The binder covers a patch of beta strands and neighbouring loops on beta-glucosidase BoGH3A from an unclassified Prevotella, where hydrophobic side chains lie among charged and polar ones. The target shown may be just one domain of the enzyme.

Target sequence: MSYTTFVYSDLQFSKQKIRADENCVVSCTIRNSGSRSGDEVVQLYIRDELASVSRPMMELKGFQRVNLQAGESKKIEFGITPEMLSMLNEQMQRVVEPGTFRIMIGASANDIRLRGIIEIL

Starting binder, a 67-residue minibinder: SSGLSWDEKAKLFLKLVEKSNFSDSLKKHLREFIKKLSKPNTVVSLKFPTYEDQEKFIKLFNYVFKQ

Every structure here, and every gain, loss or lack of change, is computed rather than measured. Substitutions are always in the binder, and each design is built on and compared with the reference, the best design so far.

What happens when F33H, L46H, Q54E and F57L are made together? The predicted effect is strongly negative. In the starting binder, F33, L46 and F57 gather on target F63, and Q54 hydrogen-bonds to the backbone of target M58 and L60. The new design cannot be placed reliably on the target. Putting polar histidines into a hydrophobic cluster may contribute, but no single substitution can be blamed.

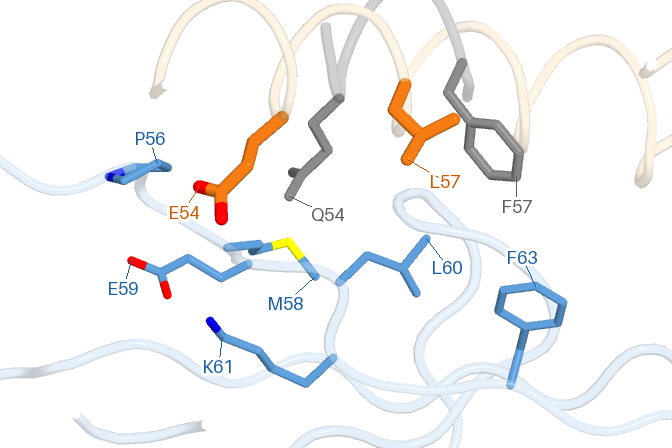
Q54E and F57L near target M58, L60 and F63, with old side chains gray, new ones orange and target residues blue. In every panel, a dashed line is a polar contact in that particular model; the text follows the consensus of the predictions, so the two can differ.

How does Y51H, in the third helix, fare? Predicted binding is essentially unchanged. The tyrosine rests on target M57, whereas the smaller histidine only grazes target M58, and binder I58 picks up target A109. The tyrosine's contact seems dispensable, though the reference keeps it.

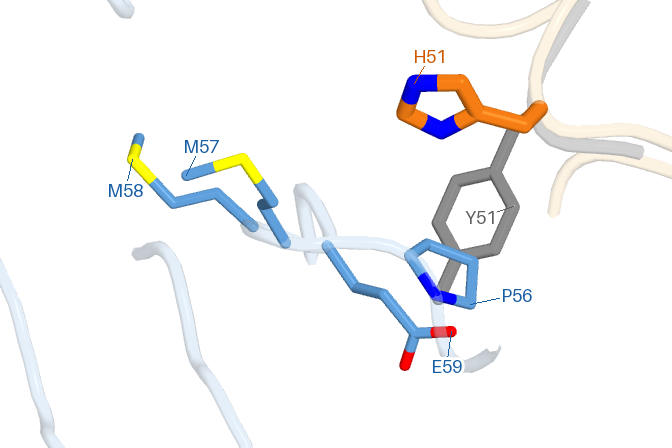
Y51H beside target M57 and M58.

What about N41G, in the loop after the second helix? It is predicted to strengthen binding, and this design becomes the reference. Glycine gives up the asparagine's hydrogen bond and packing with target K74, but keeps the backbone hydrogen bond to target R65. Binder L37 now reaches target F63 and Q64, and binder P40 meets target R65, so the loop may settle better without asparagine.

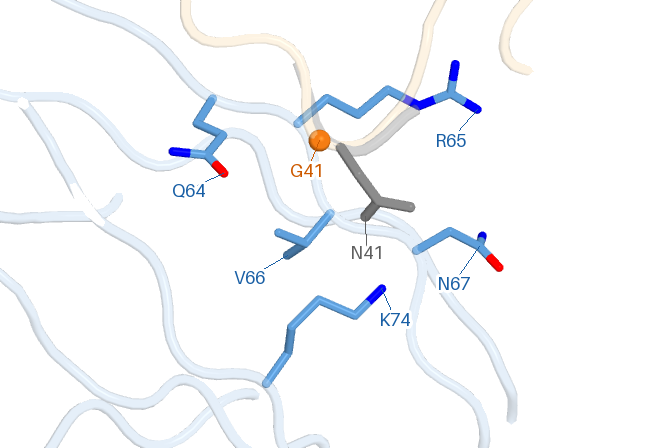
N41G with target R65 and K74.

What does Q54L do in the third helix? Predicted binding is sharply reduced. Leucine cannot reproduce the glutamine's hydrogen bonds to the backbone of target M58 and L60, and it hardly reaches L60. Binder F48 and I58 also lose that residue, despite new packing elsewhere. The amide probably anchors this part of the helix.

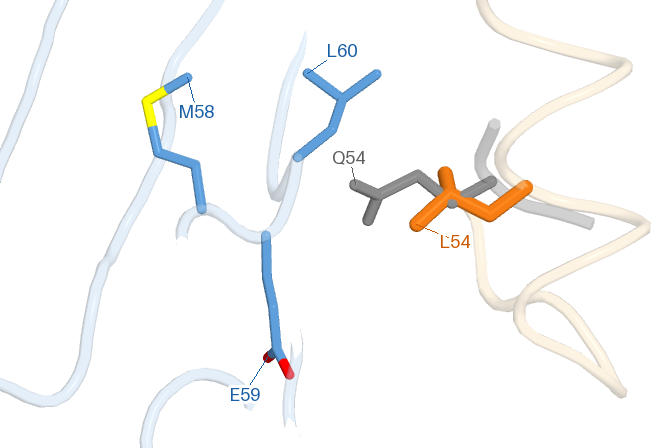
Q54L with target M58, E59 and L60.

And V43R, just before the binder's strand? The predicted effect is large and negative. Valine lies against target Q64 and F78. Arginine keeps Q64 and hydrogen-bonds to the backbone of target E77, but leaves F78, while binder L37 loses target F63 and Q64. A long, charged side chain seems to fit poorly here.

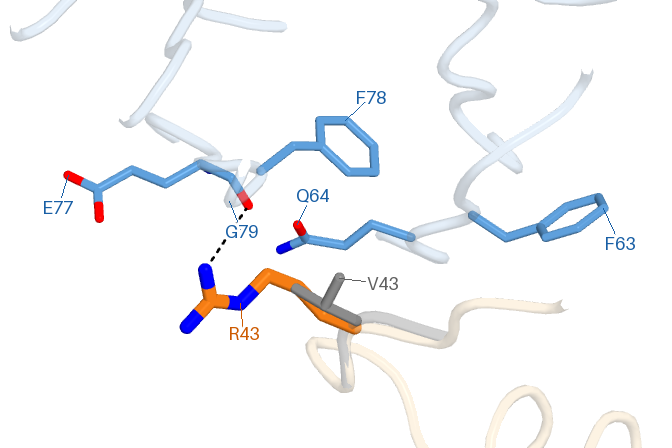
V43R among target Q64, E77 and F78.

What follows from adding a hydroxyl in the third helix, with F57Y? It is predicted to weaken binding greatly. Either ring packs on target L60 and F63, but with tyrosine, binder L37 loses target F63 and Q64. The hydroxyl may be costly to accommodate between hydrophobic side chains.

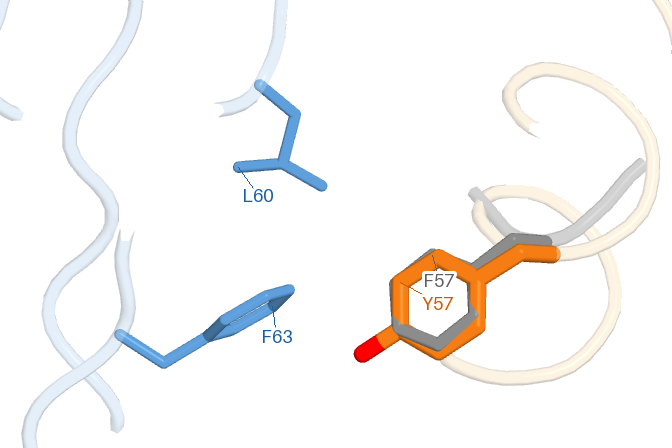
F57Y against target L60 and F63.

How does the binder's strand respond to V44M? Predicted binding is much reduced. The backbone hydrogen bond to target F63 survives and binder I58 gains target Y45, yet binder L37 again slips off target F63 and Q64. Valine branches close to the backbone and favors strands, so it may support the local shape better than flexible methionine.

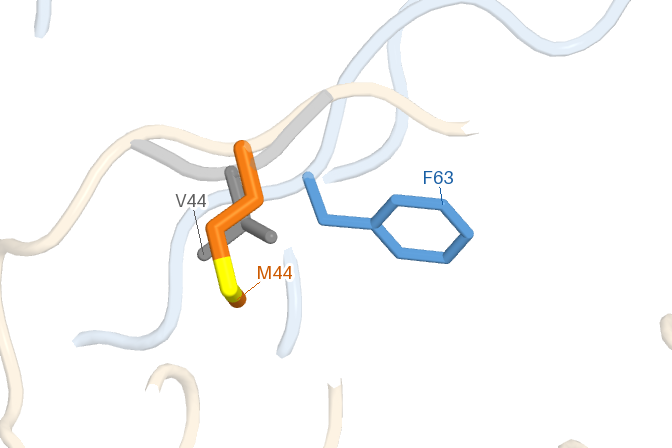
V44M beside target F63.

What does V43P bring? The predicted effect is positive, and the reference now carries both G41 and P43. Proline keeps the valine's contact with target Q64 and gives up target F78, while binder L46 gains a backbone hydrogen bond to target K61. Proline restricts the backbone, which may help align the strand that follows.

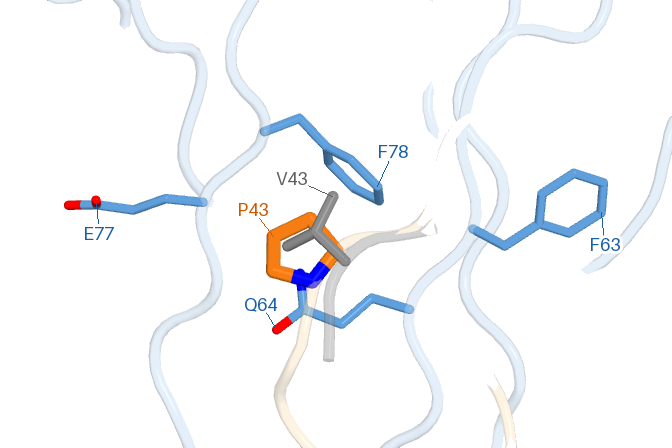
V43P with target Q64 and F78.

What does F57Y do on this new reference? Predicted binding is once more greatly reduced. The ring still sits on target L60 and F63, and this time no other contact changes. The contacts do not explain the loss, though the repeat supports a cost from the hydroxyl itself.

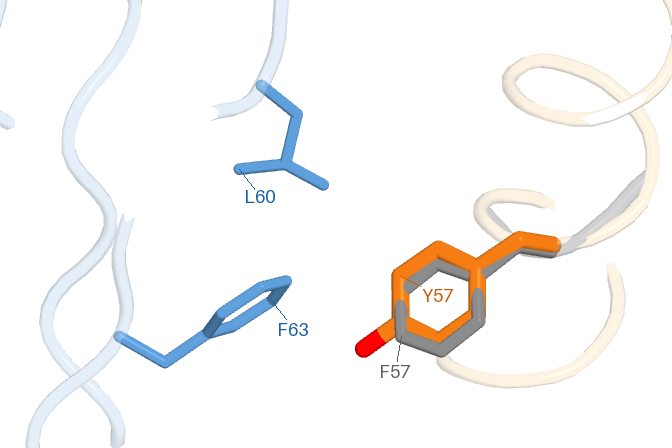
F57Y with target L60 and F63.

How do F48Y, Y51W, Q54M and N62T act together? They are predicted to weaken binding substantially. Binder Y48 swaps packing on target L60 for a hydrogen bond to its backbone, W51 shifts from target P56 to R55, and T62 remains marginal at target S108. Binder M54 lacks the glutamine's hydrogen bonds, and the bond from binder L46 to target K61 disappears, as does the salt bridge from binder K66 to target E40. This echoes Q54L without isolating the cause.

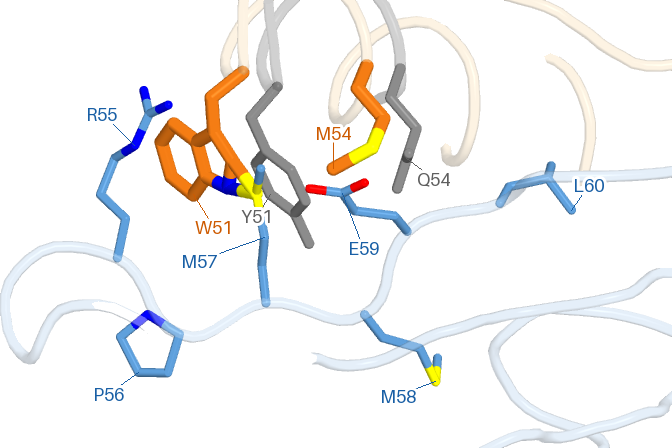
Q54M and Y51W along target R55 to L60.

What if the loop regains a side chain through G41Q? Predicted binding stays about the same, and glycine is retained. Glutamine keeps the backbone bond to target R65, packs on target V66 and K74, and hydrogen-bonds to the backbone of target K75. Extra contacts bring no clear gain, but glycine is evidently not the only residue that suits this position.

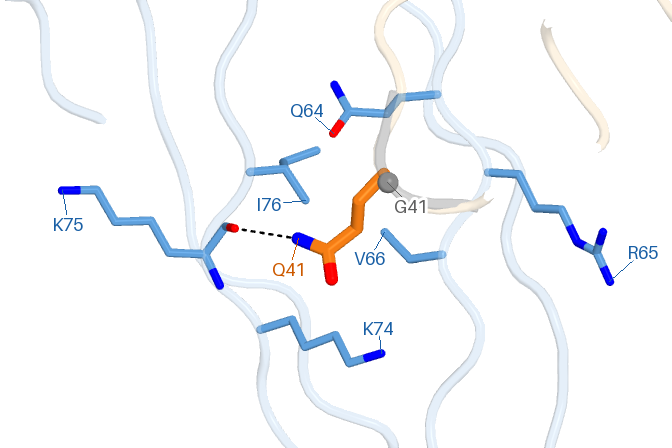
G41Q near target R65, V66, K74 and K75.

What is the result of V44L in the strand? The predicted effect is heavily negative. The backbone bond to target F63 remains, but binder L37 loses target V41, F63 and Q64. Like methionine, leucine is larger than valine and branches neither as early nor as compactly, so it may disturb the packing nearby.

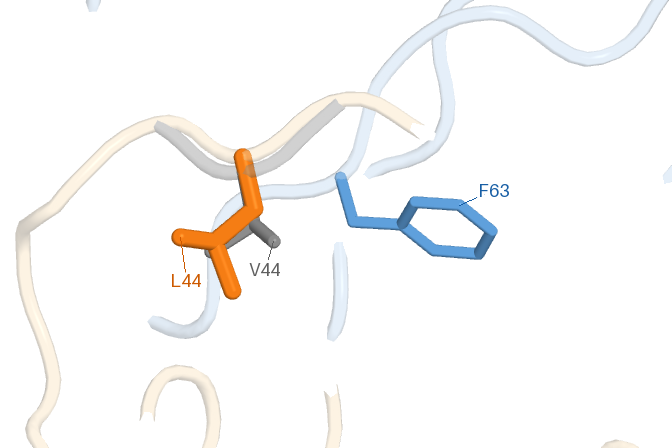
V44L next to target F63.

Where does combining P43T, L46M, F48Y and Y51L lead? Predicted binding falls steeply. Binder T43 hydrogen-bonds to target Q64 and reaches F78, but binder M46, although still on target F63, loses the backbone bond to K61. Binder Y48 only brushes target L60 and F63, and L51 makes no lasting contact. The interface seems to loosen in several places, and the shares cannot be separated.

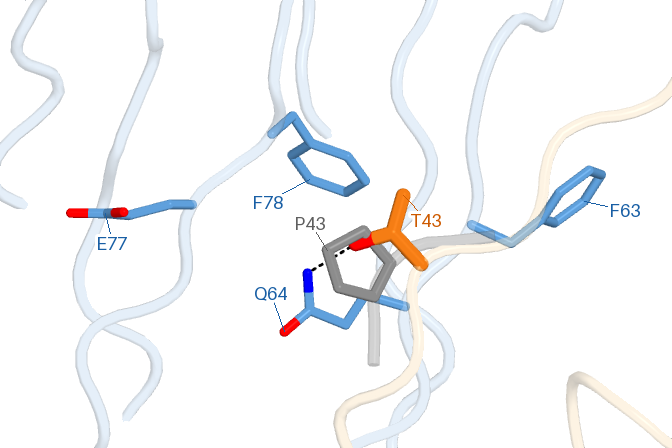
P43T with target Q64 and F78.

What about W6Y, F33V, P40Y and F48E? This set is predicted to weaken binding considerably. Binder Y40 adds hydrogen bonds to target D39 and R65, and binder E48 trades target L60 for a salt bridge with R94. However, binder Y6 lacks the tryptophan's contact with target V41, V33 offers target F63 a smaller surface, and Q54 loses its bond to target M58. The new polar contacts apparently cannot compensate, though no one substitution is singled out.

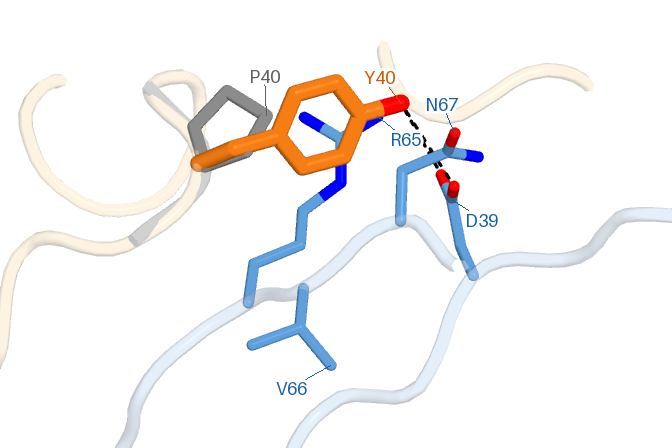
P40Y near target D39, R65, V66 and N67.

How do S2K, I58E, K66R and Q67N fare, mostly near the chain ends? Predicted binding is improved, and all four enter the reference. Binder N67 packs on target Y3, where glutamine only skimmed M1, and binder K2 has no stable contact. Binder E58 gives up close packing on target L60, and R66 loses the lysine's salt bridge to target E40 and hydrogen bonds to the backbone of V41 and A107. These contacts do not account for the gain, which belongs to the set as a whole.

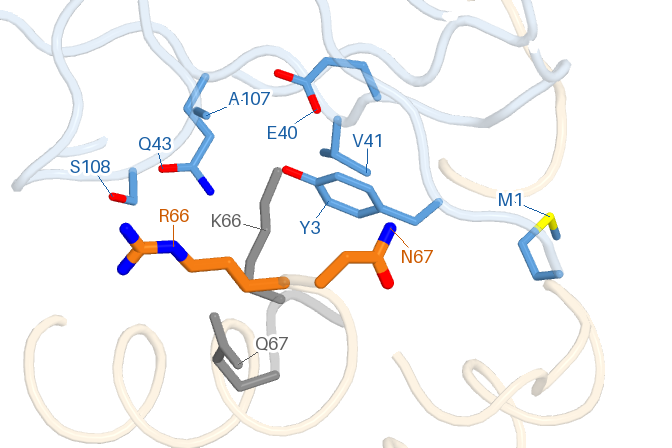
K66R and Q67N with target Y3, E40, V41 and S108.

What does K47S do, just after the strand? The predicted effect is neutral, so lysine stays. It only grazes target E83, and serine makes no persistent contact, which suggests little is at stake here.

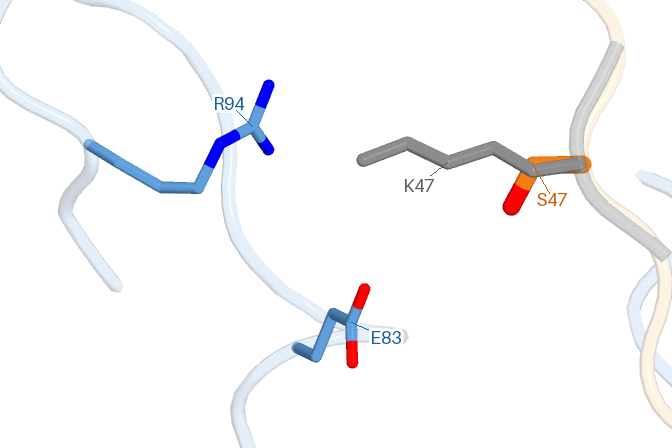
K47S near target E83 and R94.

And L4M, near the amino terminus? Predicted binding is about unchanged, and leucine is kept. A faint contact with target M1 becomes a faint one with Y3. As with K47S, binder N67 leaves target Y3 at no evident cost.

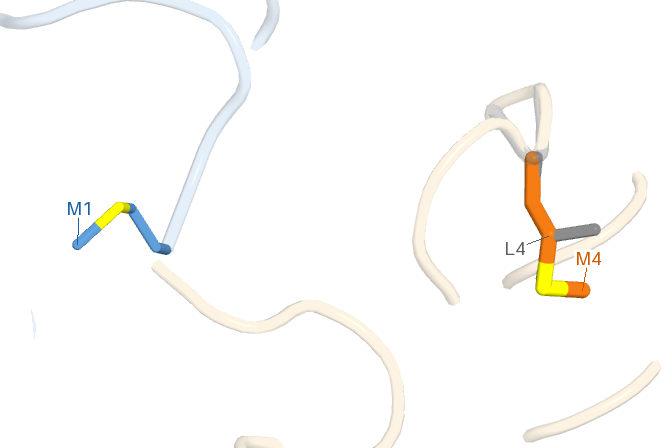
L4M beside target M1.

What happens on restoring valine with P43V? Predicted binding holds roughly level, and proline remains. Valine keeps target Q64 and recovers F78, while binder R66 comes near the like charge of target R113. Proline's earlier advantage therefore seems to depend on the rest of the sequence.

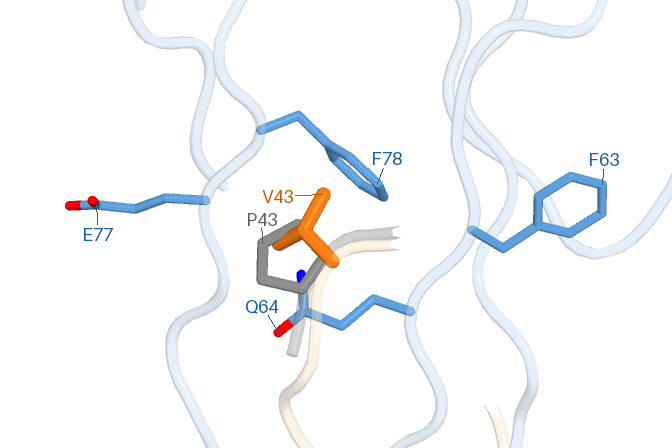
P43V between target Q64 and F78.

How does S38I, in the second helix, turn out? The predicted effect is negative. The backbone hydrogen bond to target R65 persists and binder R66 gains a salt bridge to target E40, but binder L37 loses target F63 and Q64. The bulkier, branched side chain may shift the end of the helix.

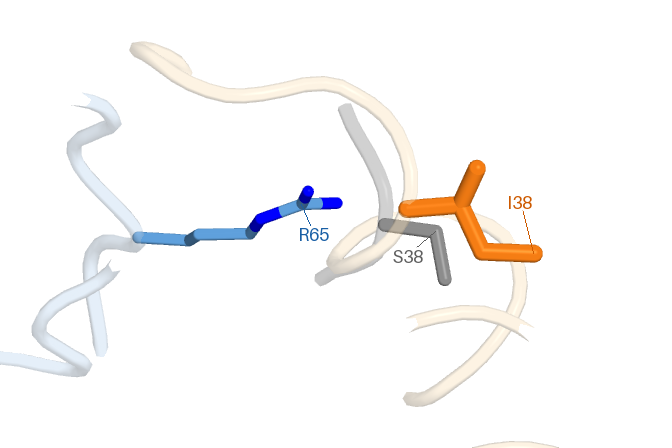
S38I beside target R65.

The best design overall carries S2K, N41G, V43P, I58E, K66R and Q67N. Its predicted binding is greatly improved over the start, and its interface is modelled with confidence.

Final binder: SKGLSWDEKAKLFLKLVEKSNFSDSLKKHLREFIKKLSKPGTPVSLKFPTYEDQEKFEKLFNYVFRN

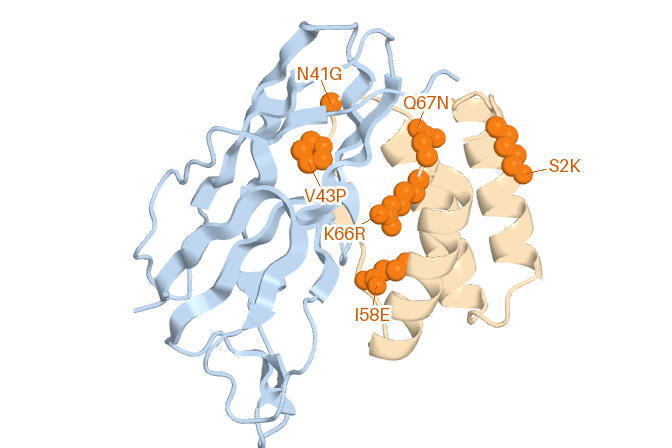
The final complex, with the target pale blue, the binder pale orange and side chains that differ from the start as orange spheres.

What, then, does this target want? The predictions favor hydrophobic cover over target V41, L60 and F63, supplied by binder W6, F33, L37, L46, F48, F57 and F61. They favor backbone hydrogen bonds from binder positions 38 and 41 to target R65 and from 44 to target F63, with glutamine at 54 bonding to the backbone of target M58 and L60. Around these, the binder does best with serine at 38, glycine or glutamine at 41, proline or valine at 43, and valine at 44, while positions 4, 47 and 51 tolerate the substitutions tried singly. The predictions argue against a hydroxyl on F57, leucine at 54, arginine at 43 and extra bulk at 38 or 44, and against counting on a new salt bridge or hydrogen bond to make up for disturbed packing.